A histidine on a target helix lies amid the starting interface, met by side chains from both antibody chains. The target is the putative L-lactate dehydrogenase operon regulatory protein from Pseudomonadota, and the binder is an antibody Fv. Every structure and binding effect described here is computed, not measured.

Target: MRLADHVVEKLLALVQSRGLQAGQRLPAERQLAEELGVSRTSVREAIQKLASQGVLAARRGDGTYLQSTAPAEWLQDALAPLAA

Starting design: VH: QVQLVESGGGSVQPGRSLRLSCEASGFTFSQDFMHWVRQPPGKGLEWVSSITPSGSGTAYADSVKGRFTISRDNARNSLYLQMNSLRLEDTAFYYCAKDAFLGGLNSDDLGYWGQGTLVTVSS VL: QSVLTQPPSASGTPGQRVTISCSGSSSNIGGNPAYWYQQLPGTAPKLLIYRNNRRPSGVPDRFSGSRSGTSASLAISGLRSEDEADYYCAALDDSEDVLVVFGTGTKVTVL

Predicted complex (target, then binder):
Amino acid sequence: MRLADHVVEKLLALVQSRGLQAGQRLPAERQLAEELGVSRTSVREAIQKLASQGVLAARRGDGTYLQSTAPAEWLQDALAPLAA
Amino acid sequence: QVQLVESGGGSVQPGRSLRLSCEASGFTFSQDFMHWVRQPPGKGLEWVSSITPSGSGTAYADSVKGRFTISRDNARNSLYLQMNSLRLEDTAFYYCAKDAFLGGLNSDDLGYWGQGTLVTVSS
Amino acid sequence: QSVLTQPPSASGTPGQRVTISCSGSSSNIGGNPAYWYQQLPGTAPKLLIYRNNRRPSGVPDRFSGSRSGTSASLAISGLRSEDEADYYCAALDDSEDVLVVFGTGTKVTVL
């Protein structure tokens, strides 16, 4: 398991704990890397994994957004392989 | 206060198994990454294994991959290391360590290690 | 397996400044914060510096850390006899083969 897989779990916990709603923007990658104490490379990789699952949308030059179609039930399905 | 108490170390012959335990208190164990780190007597620190808060994600050093298994029981605040097919080079103090690397910025409970349990593998 | 390279020893007289280098790669120190541990003889390691330059409660401010490029540095100012110990750097690693990497260790001797 790579560092980025742990960062996926941290990002999902952050979304939940901060009550982020669909359409809201996540902190910038550099800020996330600093907050989580990990490399920007691992944050970017984690965002890409969550984007491929439809949880986040990364817009080049504009930031990362929580998808408008990601209800709590759908997030649980996306997390199942990473949580136990 | 954070406390980590390892147990289960001992002397065994090569090829045998041991199971180490670590009992945790003084923090929310289920919300934290945990690590096993070893130190051969008179030598340096070597990362062995890590586990996510839920227990769903694990990582292993190449030297132990396939032989060692990390696990946790969050209801009992316990961390485990199952060590199979032990080799002479596995001889070390084994430390249970609360994560300092992946946690938040605001915790004074970072960086706590147990006092270690000695595993000796000898013929 | 990747390791962080440290000098095997360093020394100074009481009151002097001692620095310990920690050399890594782009996958660890180059992108991830550095951590430092102190290990007094016969004891478990104790966290001395986290997130490059932060001190846990109870660690004196004469201990300081920095990171630049793929290297990190620990500085001990006002060296005291109780600082005689082994010092290890550590970092997370981005690669698949290792999650946490430790330094080779530096024995600090107070002359």

Binder residues carry H: or L: for the heavy or light chain, while target residues, such as that histidine, H6, have no prefix. Numbering is sequential along each chain. Each candidate is made from and compared with the baseline, the best design so far.

What does H:Q31->L/H:P53->S/H:G103->S do, with an edit in each heavy-chain CDR?

Result: Predicted affinity is far lower, and the starting design stays. Originally H:P53 grazes E9, H:G103 grazes K10 and L36, and H:Q31 has no lasting contact. The candidate cannot be placed reliably on the target, so the cause is unclear.

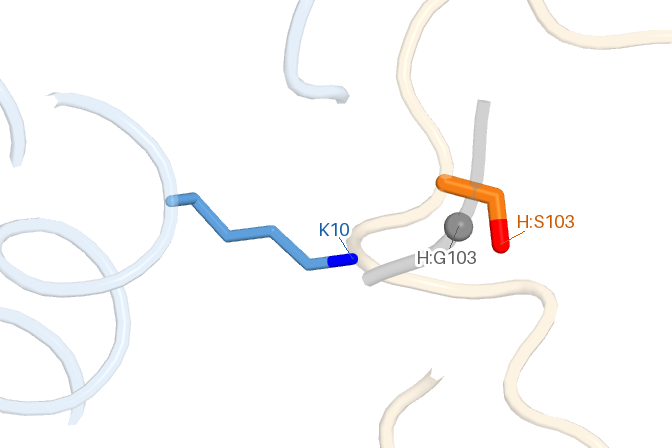
H:G103->S near target K10, with the old side chain gray, the new one orange and target residues blue. Dashes in these pictures mark polar contacts in a single prediction; the discussion ignores those that don't recur across predictions.

How does H:S54->N fare in CDR-H2?

Result: Predicted affinity is about the same, and the edit is not kept. Asparagine gives up serine's faint contact with E9, while H:L105 settles against E35.

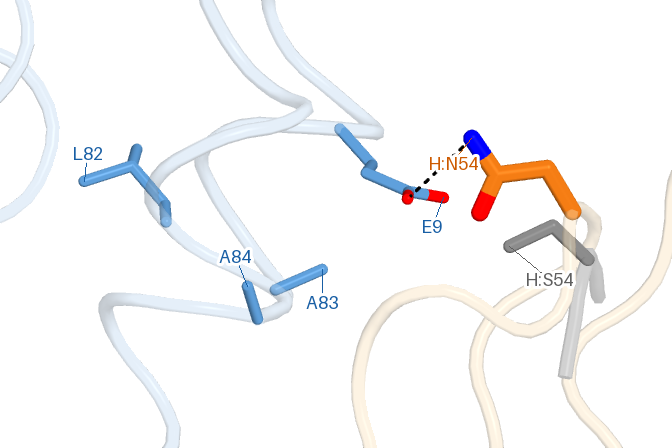
H:S54->N with target E9, L82, A83 and A84.

What about H:Q31->L/H:A100->V/H:N106->D, in CDR-H1 and CDR-H3?

Result: This candidate is predicted to bind far worse and is dropped. None of the replaced residues holds the target steadily, and no dependable complex emerges, so contacts do not explain the loss.

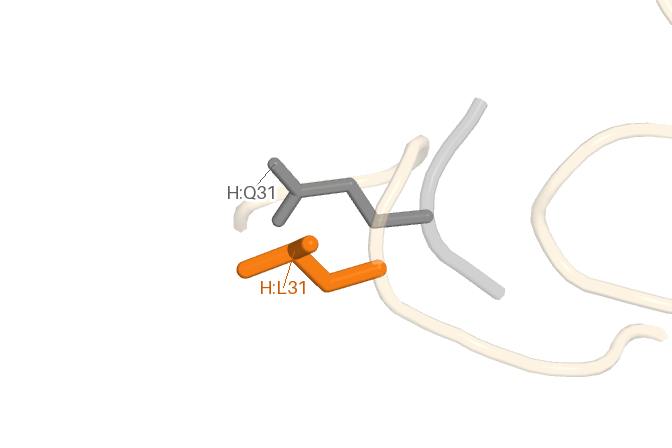
H:Q31->L, with no target residue near enough to draw.

What happens with H:S56->I/L:R51->K, in CDR-H2 and CDR-L2?

Result: The pair has far lower predicted affinity and is set aside. In the baseline, H:S56 brushes E9, while L:R51 hydrogen-bonds to the backbone of E34 and E35 and rests on G37. The candidate's placement is uncertain, and neither edit can be singled out.

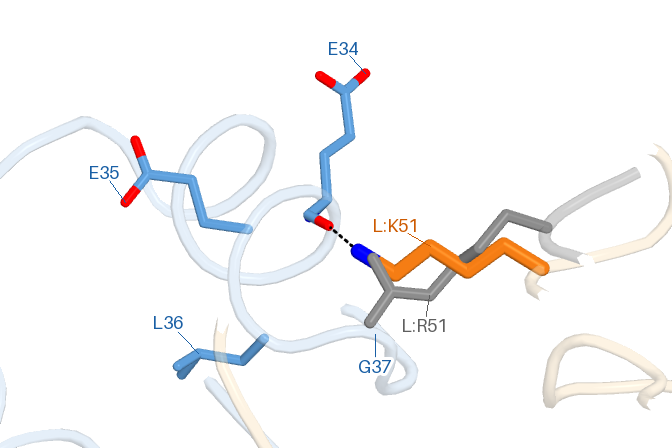
L:R51->K beside target E34, E35, L36 and G37.

And H:G57->K/H:T58->I/L:L99->I, in CDR-H2 and CDR-L3?

Result: It is predicted to bind far worse, so the baseline stands. H:G57 and H:T58 originally skim M1, and L:L99 lies against L3 and H6. Isoleucine branches nearer the backbone and might spoil that fit, but there is no trustworthy complex to check.

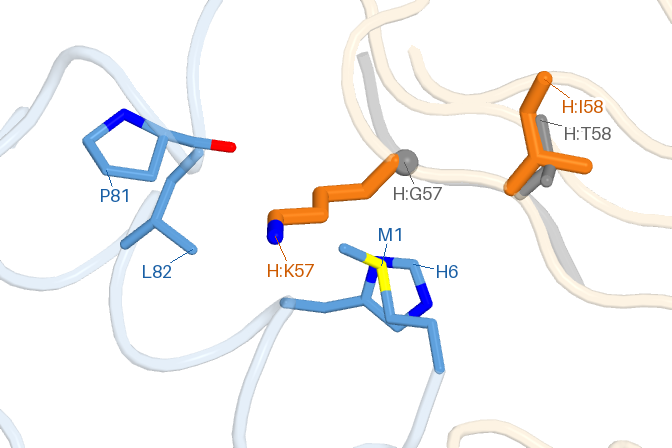
H:G57->K/H:T58->I laid onto the baseline's pose, with target M1, H6, P81 and L82.

What comes of H:P53->S/H:S56->I, both in CDR-H2?

Result: Predicted affinity is higher, and this becomes the baseline. Both old residues only brush E9. Now H:S53 and H:S54 hydrogen-bond to E9 through their backbones, and H:I56 rests on L79. H:F33 also gains E9, H:L102 trades H6 for L3, and L:N32 loses its packing against S39.

Unlike proline, serine has a backbone NH to offer a carboxylate, and isoleucine suits a leucine neighbour. Either edit or both may account for the gain.

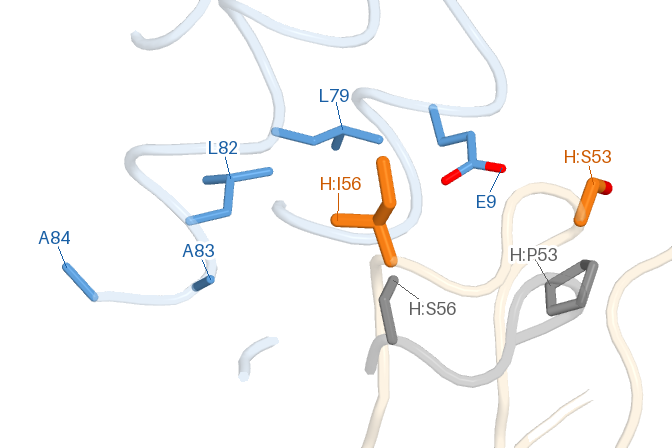
H:P53->S/H:S56->I with target E9, L79, L82, A83 and A84.

What does L:R51->K do alone?

Result: The candidate is predicted to bind worse, so arginine stays. Arginine bonds to the backbone of E34 and E35, whereas lysine here reaches only E35. The broad guanidinium group may better suit the carbonyls at this helix end.

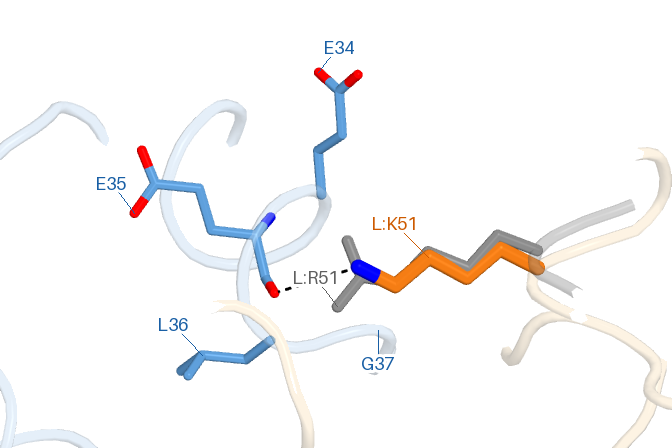
L:R51->K against the target stretch from E34 to G37.

How does H:D32->E play out in CDR-H1?

Result: It is predicted to bind better and is carried forward. Neither acidic side chain has a steady target partner, though H:L105 now leans on E35. That contact also appears with H:S54->N, without benefit, so the contacts leave this gain unexplained.

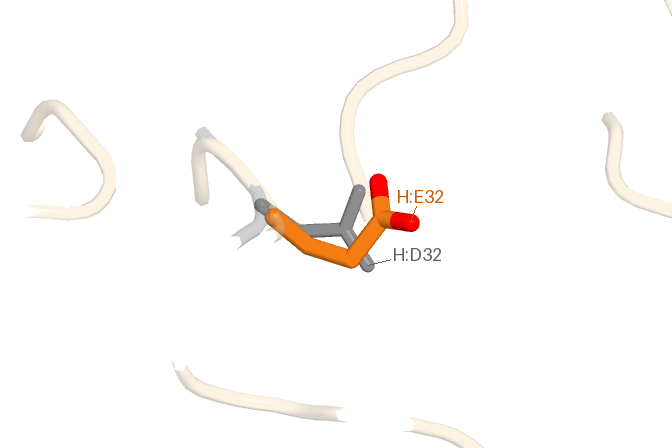
H:D32->E, with no target residue within drawing range.

What is the effect of H:I56->R/H:G57->L/H:A100->V?

Result: Predicted affinity is lower, and the edits are discarded. In this baseline H:I56 nestles against L75, Q76 and L79, while arginine merely grazes Q76 and A80. H:L57 presses on M1 and D5, replacing glycine's light contacts, and position H:100 still has no steady partner. L:D94 loses its hydrogen bonds to R2 and S39. The lost hydrophobic packing plausibly contributes, but is not isolated.

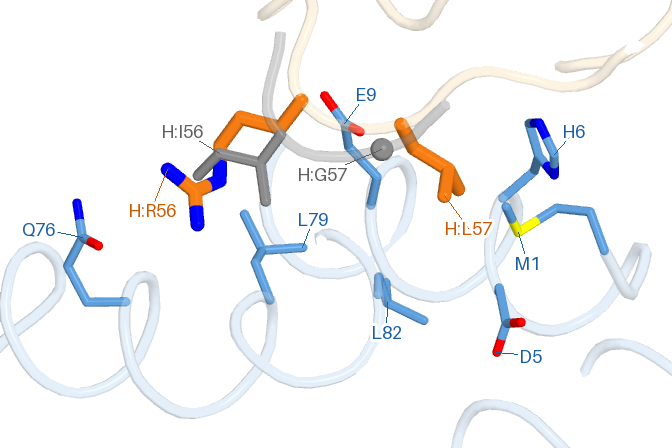
H:I56->R/H:G57->L among target M1, D5, H6, E9, Q76, L79 and L82.

Where does H:N106->D/L:R51->K lead?

Result: To far lower predicted affinity, leaving the baseline in place. Position H:106 has no lasting contact either way. Lysine keeps the backbone bonds to E34 and E35 but loses G37, so those bonds alone seem insufficient. H:L102 also leaves V38, H:L105 leaves E35, and L:D94 loses its bond to R2.

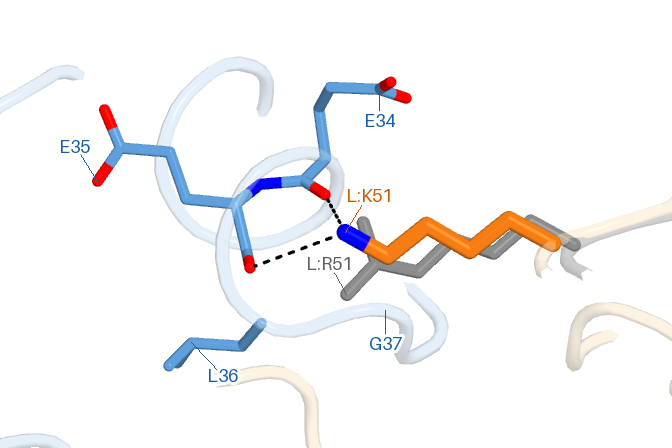
L:R51->K with target E34, E35, L36 and G37.

What happens with H:L102->E/L:L99->K, in the two CDR3 loops?

Result: The design is predicted to bind far worse, and both leucines stay. H:L102 covers L3, K10 and V38, and L:L99 covers L3 and H6. No reliable complex is found for the candidate. Burying charges on this largely nonpolar patch is probably costly, even with K10 nearby.

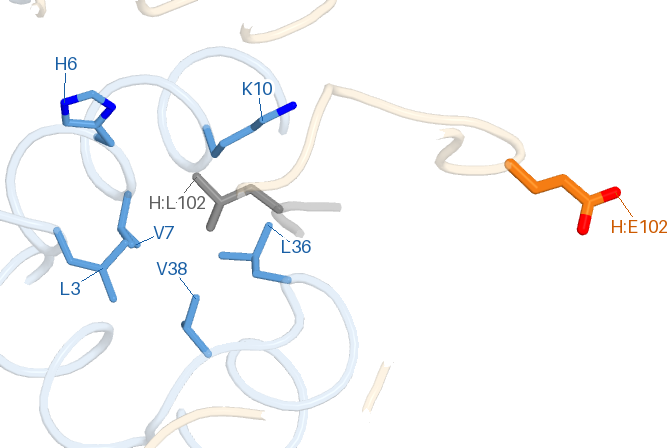
H:L102->E laid onto the baseline's pose, with target L3, H6, V7, K10, L36 and V38.

How does H:Q31->L/H:N106->D/L:N32->L fare?

Result: Predicted affinity is far higher, making this the baseline. The pose shifts. Where H:Q31 only brushes K10, H:L31 lies along A13, Q16 and S17, a helix surface whose small alanine plausibly leaves room for leucine. L:L32 exchanges asparagine's bond to the S39 backbone for glancing contact with L3 and G37, and H:D106 has no steady partner.

Elsewhere, the H:S53 side chain bonds to E9 and the L:E96 backbone to R2. H:I56 leaves L75 and Q76 for A83, and H:L102 leaves V38. No edit earns sole credit, and both heavy-chain edits also occur in earlier candidates predicted to bind far worse, so context appears to matter.

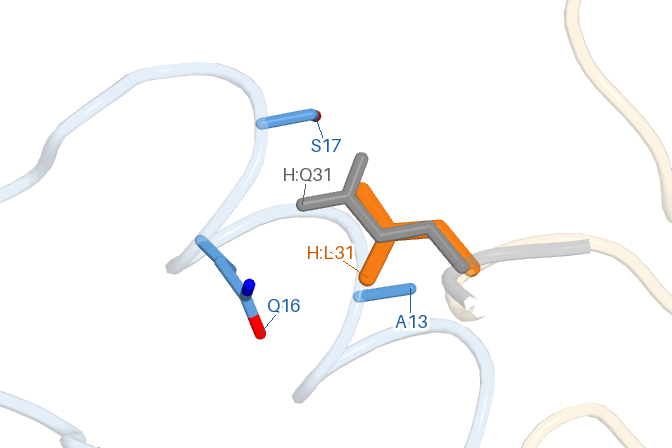
H:Q31->L with target A13, Q16 and S17, the old binder laid onto the new pose.

What about H:F33->W/H:F101->M/L:S95->G?

Result: With far lower predicted affinity, it is not kept. H:F33 sits on H6, E9 and K10, whereas H:F101 only skims L36 and L:S95 skims R2. Tryptophan may be too bulky here, but the other edits and an uncertain placement leave that open.

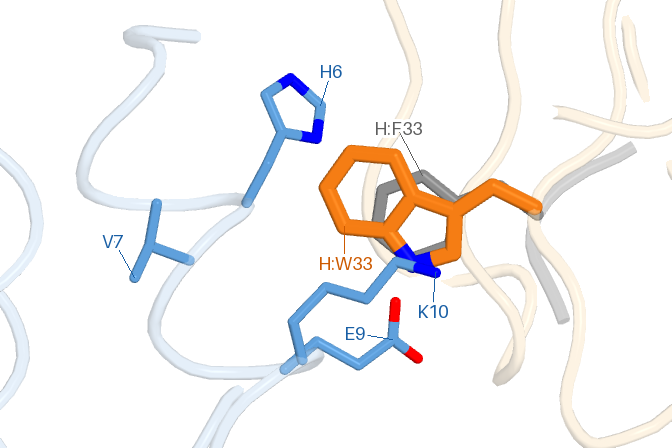
H:F33->W beside target H6, V7, E9 and K10.

What does H:F33->N do in CDR-H1?

Result: It is predicted to bind far worse, so phenylalanine remains. The ring spans H6, E9 and K10, but asparagine hardly reaches H6. H:I56 also loses A83, H:L102 loses L3, and L:E96 loses its bond to R2. A small polar amide apparently cannot replace a broad ring against histidine and its neighbours' aliphatic stems.

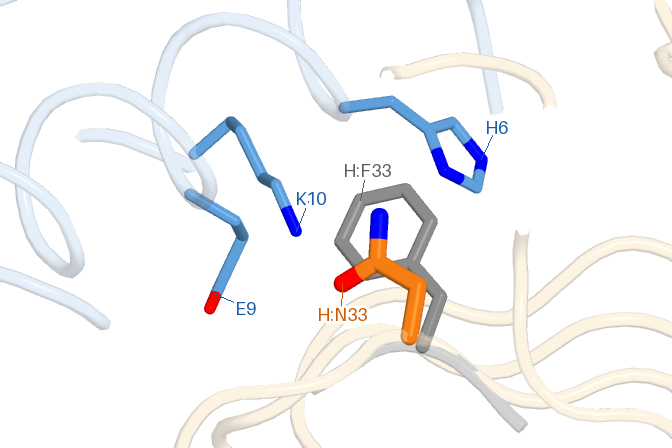
H:F33->N with target H6, E9 and K10.

What comes of H:S54->Y/L:R51->N?

Result: Predicted affinity is lower, and the baseline holds. Tyrosine keeps the backbone bond to E9 but loses serine's side-chain bond. It adds packing with E9, L12, L75 and L79, and bonds to Q16 and the A13 backbone. The shorter L:N51 gives up arginine's hold on E35, only grazing it and E34. H:S53 loses its side-chain bond to E9, and H:L102 loses L3. These losses seem to outweigh the added contacts.

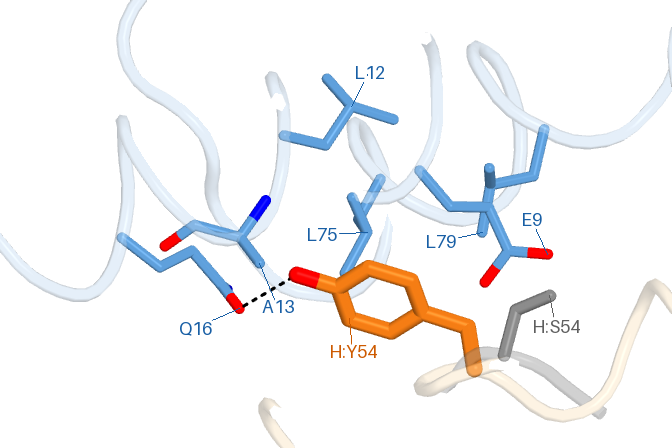
H:S54->Y among target E9, L12, A13, Q16, L75 and L79.

And what is the effect of H:G57->R/L:R51->K?

Result: Predicted affinity is essentially unchanged, and the pair is not adopted. Where glycine brushes M1 and E9, H:R57 forms a salt bridge with D5, rests on L82 and bonds to its backbone. L:K51 retains the E35 contacts and adds L36. L:R54 gains a salt bridge with E35, while L:E96 and L:D97 lose their bonds to R2 and M1. Gains and losses may cancel, or lysine may be tolerated in this pose.

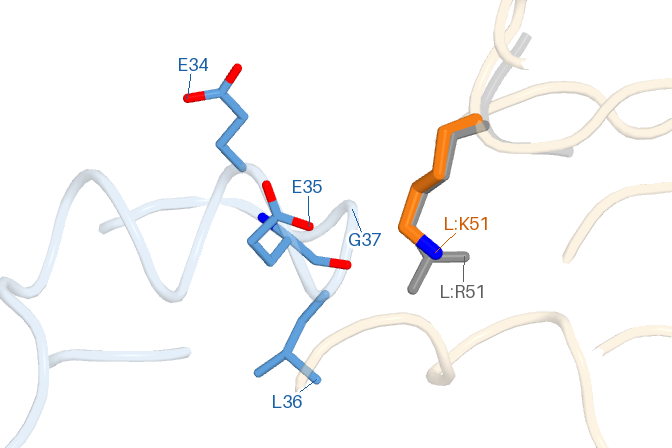
L:R51->K next to target E34, E35, L36 and G37.

Which design is best overall?

The one carrying H:Q31->L/H:D32->E/H:P53->S/H:S56->I/H:N106->D/L:N32->L. It is predicted to bind far better than the start, with a confidently modelled interface.

Final design: VH: QVQLVESGGGSVQPGRSLRLSCEASGFTFSLEFMHWVRQPPGKGLEWVSSITSSGIGTAYADSVKGRFTISRDNARNSLYLQMNSLRLEDTAFYYCAKDAFLGGLDSDDLGYWGQGTLVTVSS VL: QSVLTQPPSASGTPGQRVTISCSGSSSNIGGLPAYWYQQLPGTAPKLLIYRNNRRPSGVPDRFSGSRSGTSASLAISGLRSEDEADYYCAALDDSEDVLVVFGTGTKVTVL

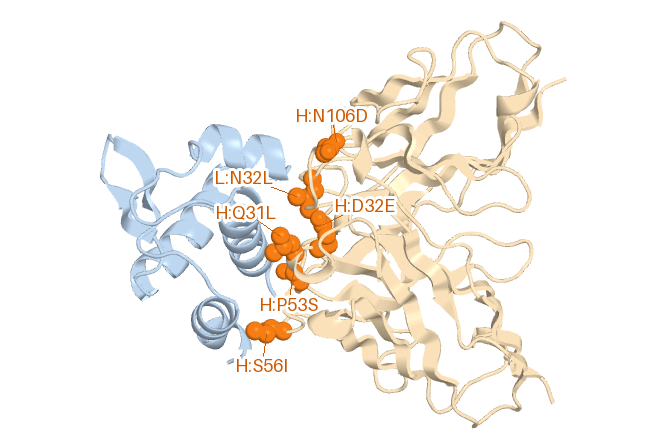
The whole final complex, target pale blue and binder pale orange, with side chains that differ from the start as orange spheres.

What does this target want from a binder?

Along the target's first helix, the predictions favor phenylalanine at H:33 over H6, E9 and K10, and leucine at H:102 against L3, H6 and K10. Small hydroxyl residues at H:52 to H:54 hydrogen-bond to E9, helped by the backbone at H:53 and H:54. Aliphatic side chains extend the interface, H:L31 toward A13 and H:I56 toward L79, L82 and A83, though each arrives with other edits. Glutamate is favored at H:32 for unclear reasons.

Arginine is the best-supported choice at L:51, holding E35 alongside H:L105, while L:P33 meets G37 and L:E96 to L:V98 grip the target's N-terminus. The predictions argue against a small polar residue at H:33 and, less directly, against tryptophan there, asparagine at L:51, and charges at H:56, H:102 or L:99.